Client: The target is a putative major capsid protein from Xenorhabdus, and the sequence may be only one domain of it: MVLNSVLKKIAIPKNTMKKLLELRQQKATFTDQMRSLLTKAEDEKRSLNTDEAKQFDELRNQSDALNAEIARYEALSDEERNQAKNQPASKNLTAW
The starting binder is a nanobody, numbered here straight along its chain rather than by an antibody scheme: QVQLQESGGGLVQAGGSLRLSCVASGRGFSEYAMVWFRQAPGKERKFVAAIFDKYTSYAESVKGRFTISRDNAKNTVHLQMNSLKPEDTAVYYCHSRHVLTDSKYWGKGTQVTVSS

Structure prediction before any mutation:
């Protein structure tokens, strides 16, 4: 049995939402790593060193690159929801 | 592990309004679909409304009267109930489902009583 009743009631394709959540998790991972670099330096009462600054900037670039992809999947999710609204609703409401 | 706590139930006259809240503990609130169910005495538990991300769905019996919303910063889902009728009398349960893993959790419920 695949994930069903709540997503069917909201009429969102599982695959699009799965990809979107995966991308959001990747972005959160990069953000957490950036925060860890800053927290370590702050705990040691110093600024980032040269290597740490390069790592931070690369993580920021990777995080920013995900923004465009996330926006694309958000738009796809909206479009797929709109298409579902234009069709008869699913009757699988008792599968809770 | 997620724990759910409902609040906002009570006694109200027909035609009145109530706002229910459900606060979730734990990480990843935005990855959960949040659902309200209700159970009248002697009846089975029935779907009321659901929200995931910006998307919502409602039981036909409550459309236009009830509004579900969420605040991910506060780990909270709300149910605004307007134009209440005696047939809305029930225990209202908050339910969460993780959209990828299908992990499921239930709150303890909050009583809503609508008098004539």
């Amino acid at each position: 049995m695949v994930l069903n009743s709540v997503l069917k009631k909201i009429a969102i394709p599982k695959n699009t939402m799965k990809k979107l959540l995966e991308l959001r998790q990747q972005k959160a991972t990069f953000t957490d790593q950036m925060r860890s670099l800053l927290t370590k330096a702050e705990d040691e009462k110093r600024s980032l060193n040269t290597d740490e600054a390069k790592q931070f900037d690369e993580l920021r670039n990777q995080s920013d690159a995900l923004n465009a992809e996330i926006a694309r999947y958000e738009a796809l999710s909206d479009e797929e929801r709109n298409q579902a609204k234009n069709q008869p609703a699913s009757k699988n409401l008792t599968a809770w | 592990q997620v724990q759910l706590q409902e609040s906002g139930g009570g006694l109200v006259q027909a035609g009145g309004s109530l706002r229910l809240s459900c606060v979730a503990s734990g990480r990843g609130f935005s990855e959960y679909a949040m659902v309200w169910f209700r159970q009248a005495p002697g009846k089975e538990r029935k779907f009321v409304a659901a929200i995931f991300d910006k998307y919502t769905s409602y039981a036909e019996s409550v459309k236009g009267r009830f509004t579900i919303s969420r605040d991910n910063a506060k780990n909270t889902v709300h149910l605004q109930m307007n134009s209440l009728k005696p047939e809305d009398t029930a225990v209202y349960y908050c339910h969460s489902r993780h959209v990828l893993t299908d992990s499921k959790y239930w709150g303890k419920g909050t009583q809503v009583t609508v008098s004539s």
Every structure and every effect we discuss is computed, read from a structure prediction model's scoring of the interface, and no experiment has confirmed any of it.

The first round is Y55L, in the second binding loop, CDR2. What does Tyr55 touch, and what does leucine do there?

Consultant: What Tyr55 touches can't be read yet, because the model doesn't settle on a placement for the starting binder. With leucine, computed binding goes down, so the start remains the running best. The new pose is just as unsettled. A plausible reason is that leucine is greasy but lacks tyrosine's aromatic ring and hydroxyl.

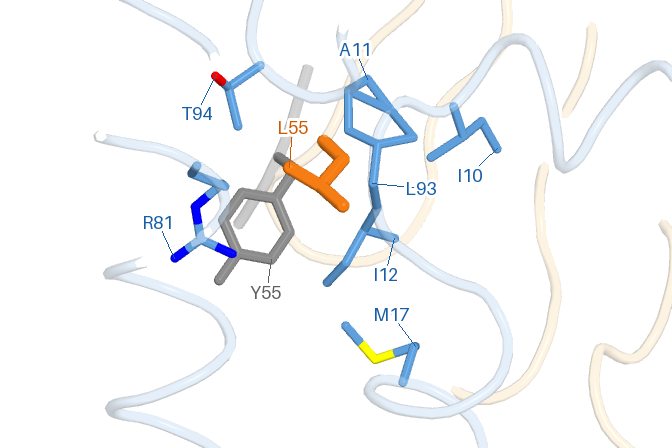
Close-up of Y55L, with the old side chain in gray, the new one in orange and target residues, including Ile12, Met17 and Arg81, in blue. These views use one predicted model apiece and draw its polar contacts as dashes; some don't hold up in repeat predictions, and the text doesn't count them.

Client: The next round tries Y55T at the same position. Threonine is smaller, but it has a hydroxyl. Is that enough?

Consultant: The old contacts are still unreadable. Computed binding goes down again, and the running best is unchanged. No reliable placement appears for Thr55 either. Keeping a hydroxyl without the ring doesn't seem to be sufficient, though that is an inference from chemistry, not from visible contacts.

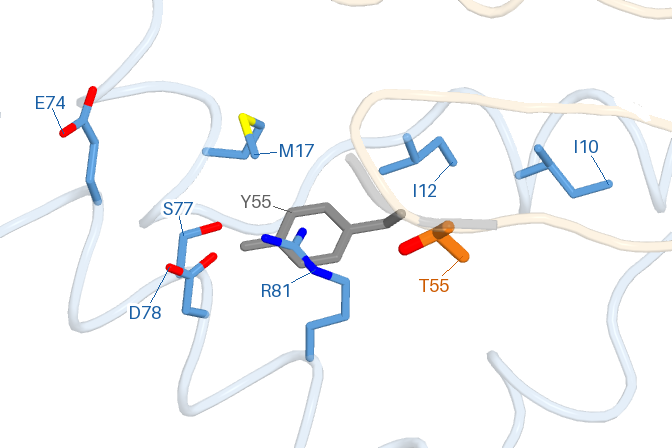
Close-up of Y55T, with target residues including Ser77, Asp78 and Arg81.

Client: Now a triple mutation, E31Y/V35R/T56P. The first two positions are in CDR1 and the third is in CDR2. What happens?

Consultant: None of the three old residues has a contact that can be trusted in the starting model. The triple sends computed binding down, and it is not carried forward. The new pose is unresolved too. One possible factor is V35R, which swaps a modest nonpolar side chain for a long charged one, but the three changes can't be separated.

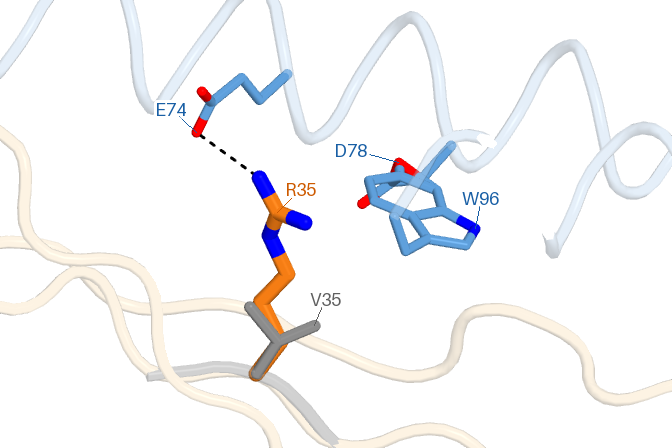
Close-up of V35R, the old binder laid onto the new pose, with target residues Glu74, Asp78 and Trp96.

Client: Then I51W/Y55H/L100M, with two mutations in CDR2 and one in CDR3. Histidine at least keeps a ring at position 55.

Consultant: It does, but a smaller and more polar one. Again the starting contacts are unknown. Computed binding is down for the combination, so the start stays in place. The model gives no dependable contacts for the new residues, and the blame can't be divided among them.

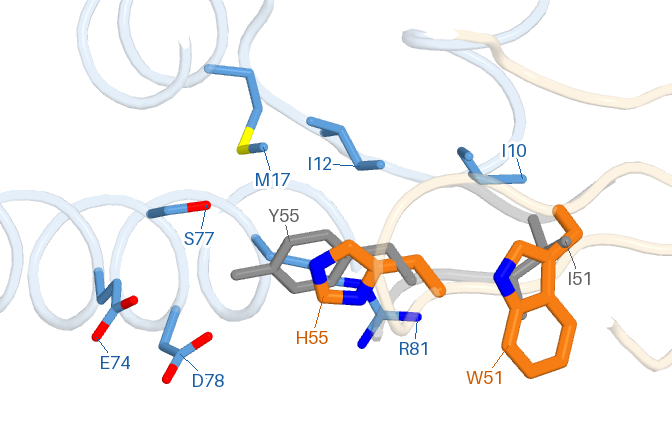
Close-up of I51W and Y55H, with target residues including Ile12, Ser77 and Asp78.

Client: The following round is F52Y/Y55R, side by side in CDR2. One adds a hydroxyl to a ring, and the other replaces a ring with a positive charge. How does that pair do?

Consultant: There are no readable contacts for Phe52 or Tyr55 beforehand. The pair takes computed binding down, and the running best holds. Arginine loses tyrosine's aromatic character, which may matter, but F52Y came along with it and the pose is still unclear.

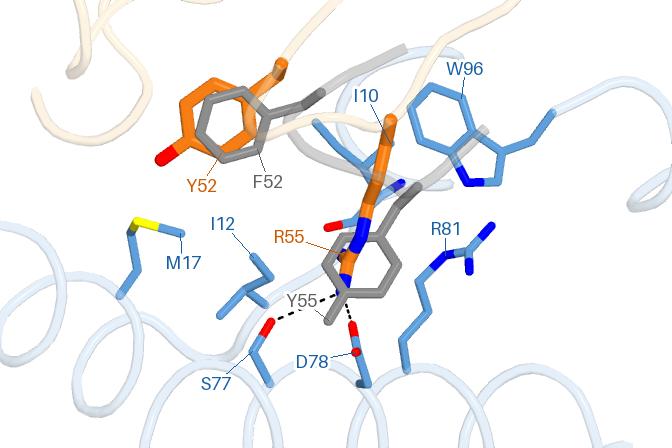
Close-up of F52Y and Y55R, with target residues including Met17, Arg81 and Trp96.

Client: Back to CDR1 for a single mutation, A33D. What does a negative charge do there?

Consultant: Ala33 shows no trustworthy contact at the start. With aspartate, computed binding goes down, and the start is kept. No settled placement emerges. Replacing a small nonpolar side chain with a charged one may simply suit this spot poorly.

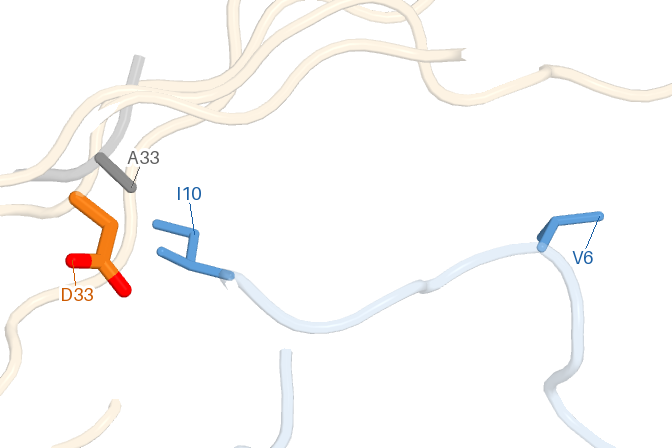
Close-up of A33D, with target residues Val6 and Ile10.

Client: Next, A50W/D102Y puts one large aromatic residue in CDR2 and another in CDR3. Does the extra surface help?

Consultant: Neither old residue has a contact we can read. Computed binding goes down, and the pair is dropped. The new rings have no reliable partners in the model. Bulk at position 50 is a possible problem, but this round can't distinguish it from the change at 102.

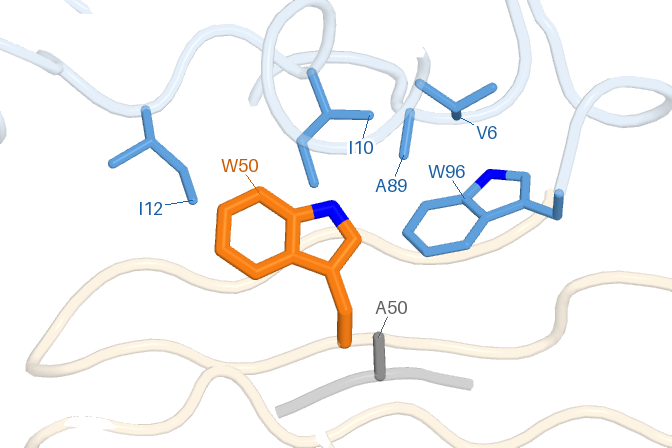
Close-up of A50W, with target residues including Val6, Ile10 and Trp96.

Client: The round after that tests position 50 alone, with A50Y. What does it show?

Consultant: Ala50's own contacts are still unresolved. Computed binding is down here as well, this time with only one mutation to account for it. The start remains the running best, and Tyr50 has no settled contacts. The likeliest reading is that a large ring fits poorly where alanine is small.

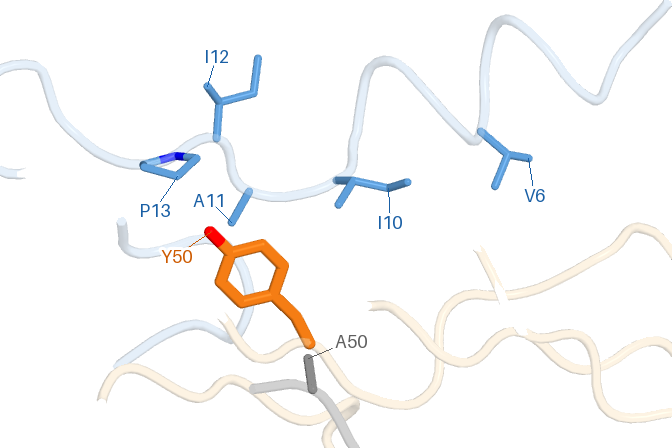
Close-up of A50Y, with target residues including Ile10, Ala11 and Ile12.

Client: K54R, also in CDR2, keeps the positive charge. Does so conservative a mutation matter?

Consultant: Lys54 has no readable contacts beforehand. Computed binding goes up, and K54R joins the running best. The interface now becomes readable: Arg54 forms a salt bridge with the target's Asp78, hydrogen-bonds to the backbone of its Glu74 and lies against Glu74, despite sitting near the like-charged Arg24. Arginine's broader charged group can form more hydrogen bonds than lysine's, which may be the advantage.

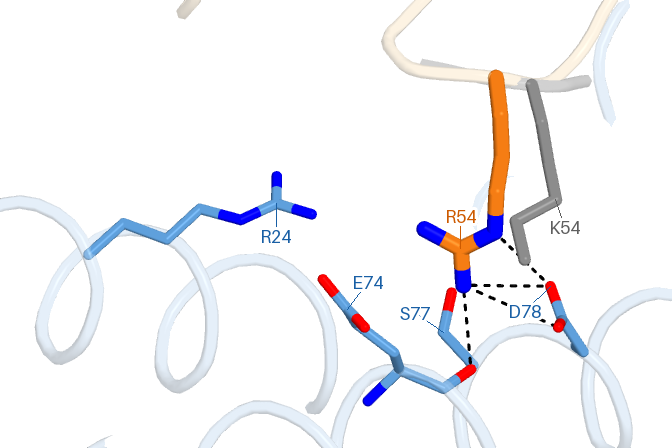
Close-up of K54R, with target residues Arg24, Glu74, Ser77 and Asp78.

Client: With that in place, the next round is D53N/R54K/Y55L, three neighbors in CDR2. What do the old residues do now?

Consultant: Asp53 forms a salt bridge with the target's Arg24, and Arg54 has the contacts just described. Tyr55 hydrogen-bonds to Ser77 and Asp78 and rests against both, as well as Arg81. With all three changed, computed binding goes down by a large margin, so the running best stays. The model loses its clear placement. Asparagine has no charge to pair with Arg24, and leucine can't hydrogen-bond through its side chain, but the shares can't be assigned.

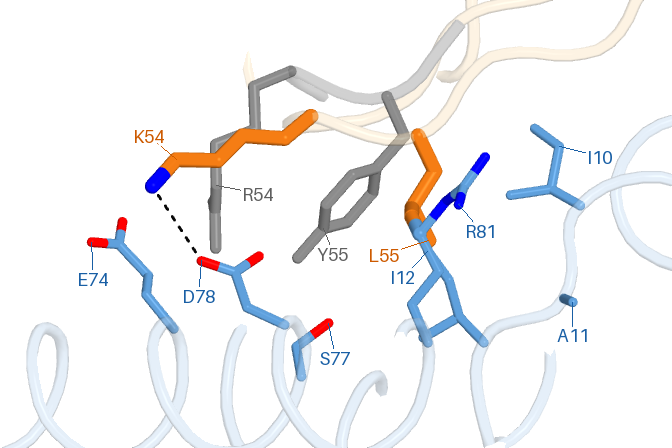
Close-up of R54K and Y55L, with target residues including Glu74, Ser77 and Asp78.

Client: Moving to CDR3, the round is H95Y/V99L. What is there to gain?

Consultant: His95 has no lasting contact with the target, while Val99 touches Ile12. Computed binding goes up, and both mutations are carried forward. Leu99 now lies against Lys14, Met17, Lys18 and Leu21, whereas Tyr95 only grazes Trp96. Elsewhere, the binder's Glu31 gains a hydrogen bond to Gln25 and Asp53 meets Met17, while Arg54 no longer lies against Glu74. Leucine's larger nonpolar side chain plausibly helps, though H95Y can't be excluded.

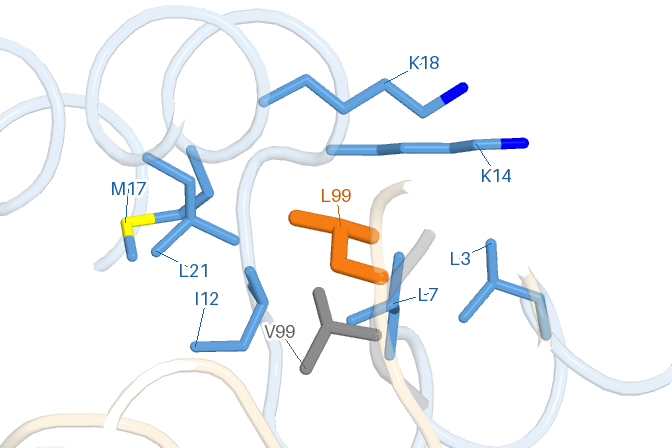
Close-up of V99L, with target residues including Lys14, Met17 and Leu21.

Client: Then F52W/R54N in CDR2: a bigger ring, and a neutral side chain in place of a charged one.

Consultant: Phe52 sits among Ile12, Met17 and Leu21. Arg54 still has its salt bridge to Asp78 and its hydrogen bond to Glu74's backbone. Together the two mutations push computed binding down, and the running best is kept. Trp52 touches Met17 and Leu20, but Asn54 holds nothing steadily, and Tyr55 loses hydrogen bonds to Ser77 and to Asp78's backbone. Neutral asparagine can't replace the salt bridge, a likely part of the cost, though F52W may contribute.

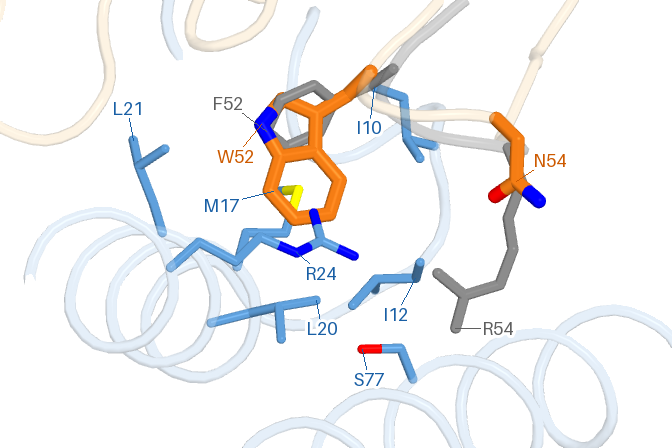
Close-up of F52W and R54N, with target residues including Met17, Leu20 and Arg24.

Client: S57N, near the end of CDR2, swaps one polar side chain for a larger one. What follows?

Consultant: Ser57 hydrogen-bonds to the backbone of Lys9 and touches Ile10. Computed binding is essentially unchanged, and the mutation is not adopted. Asn57 keeps both contacts and adds a hydrogen bond to Arg81. That neutral bond apparently brings little net benefit.

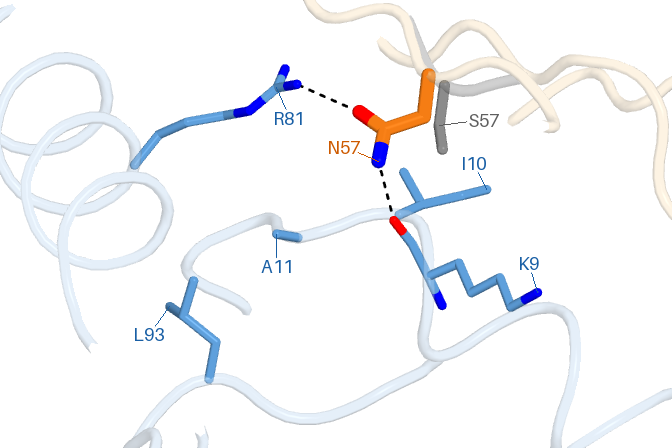
Close-up of S57N, with target residues including Lys9, Ile10 and Arg81.

Client: Position 55 returns with Y55N, now that its contacts can be read. Can asparagine cover for tyrosine?

Consultant: In the running best, Tyr55 touches Ile12 and Arg81 and hydrogen-bonds to Ser77 and Asp78. With asparagine, computed binding drops sharply, and Tyr55 stays. The clear pose disappears. Asparagine can hydrogen-bond but has no aromatic ring, so tyrosine's combination of the two is probably what counts.

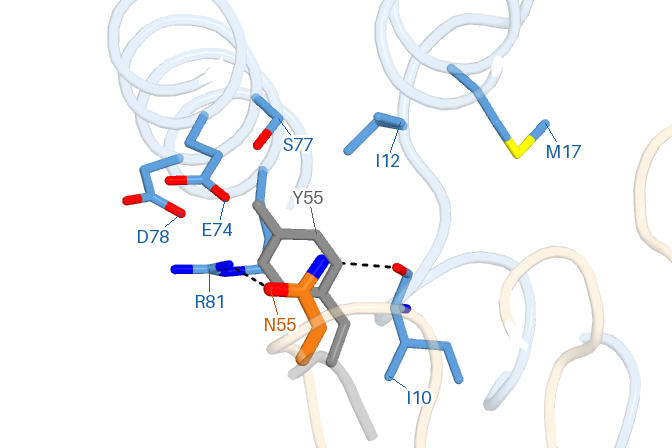
Close-up of Y55N, with target residues including Ile12, Ser77, Asp78 and Arg81.

Client: The next round is G28A/S57D/D102N, one mutation in each binding loop. What changes?

Consultant: Gly28 and Asp102 have no steady target contact, and Ser57 has the Lys9 and Ile10 contacts already described. Computed binding goes up, and all three enter the running best. Asp57 forms a salt bridge with Arg81, hydrogen-bonds to Ala11's backbone and still touches Ile10. Ala28 and Asn102 remain without steady contacts. The new pairing of opposite charges is the most visible candidate, but the round doesn't isolate it.

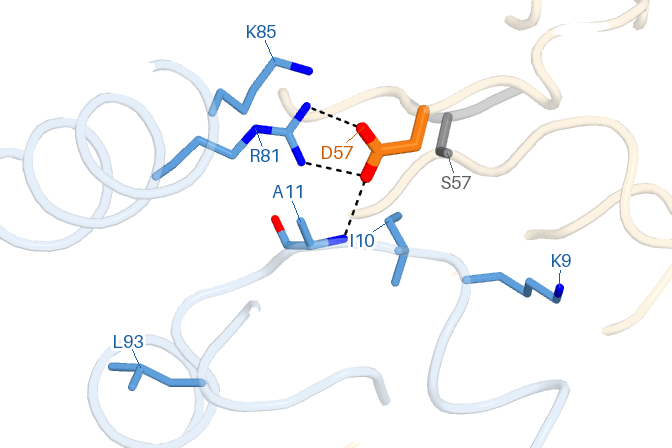
Close-up of S57D, with target residues including Ala11, Arg81 and Lys85.

Client: Now R97M in CDR3. Does Arg97 have a contact to lose?

Consultant: Yes, it lies against the target's Trp96. Even so, computed binding goes up with methionine, and R97M is carried forward. Met97 makes no steady contact of its own, so the contacts don't explain the gain.

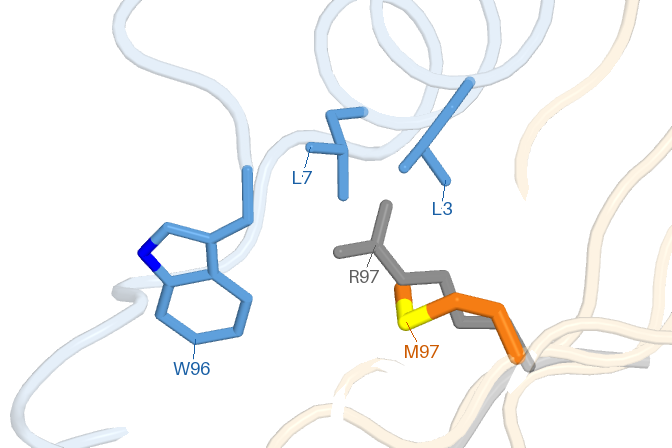
Close-up of R97M, with target residues Leu3, Leu7 and Trp96.

Client: That was the last round. Which design is the overall best, and what does it teach?

Consultant: It is the running best after R97M, carrying G28A, K54R, S57D, H95Y, R97M, V99L and D102N: QVQLQESGGGLVQAGGSLRLSCVASGRAFSEYAMVWFRQAPGKERKFVAAIFDRYTDYAESVKGRFTISRDNAKNTVHLQMNSLKPEDTAVYYCYSMHLLTNSKYWGKGTQVTVSS

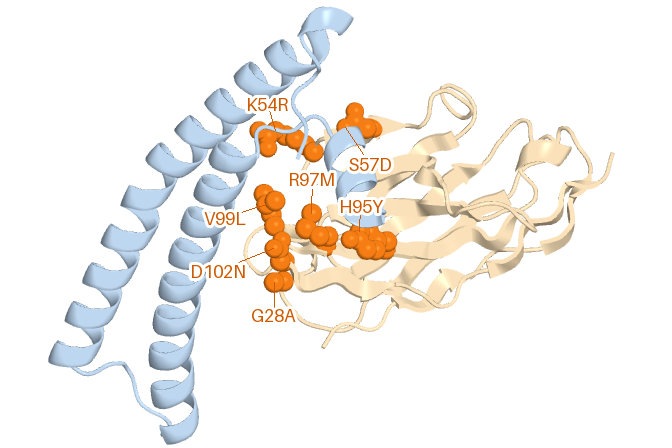
The whole final complex, target in pale blue and binder in pale orange, with the side chains that differ from the start as orange spheres.

Its computed binding is far above the start's, though the model is only moderately confident in the interface.

Client: So what does this target want from a binder?

Consultant: The predictions favor a CDR2 that carries most of the interface. Position 55 wants tyrosine, which meets Ser77, Asp78 and Arg81: leucine, threonine and asparagine each fail to match it alone, and histidine and arginine do no better in combinations. Position 54 favors arginine, facing Asp78 and Glu74. Lysine is weaker in the starting design, and asparagine looks poor, though it was tested only alongside F52W.

Position 57 seems to favor a negative charge near Arg81 and Lys85, since neutral asparagine brings no change, but aspartate arrived with two other mutations. Asp53, opposite Arg24, looks worth keeping, although its loss was never tested alone. Position 50 should stay small beside Ile10. Phe52 fits a nonpolar patch of Ile12, Met17 and Trp96, and neither replacement was tried by itself.

In CDR3, a nonpolar side chain at position 99 suits Met17 and the neighboring lysines, with leucine probably better than valine. Methionine is favored over arginine at 97 for reasons the contacts don't show. What to avoid is a ringless side chain at 55, a bulky ring at 50 and a negative charge at 33.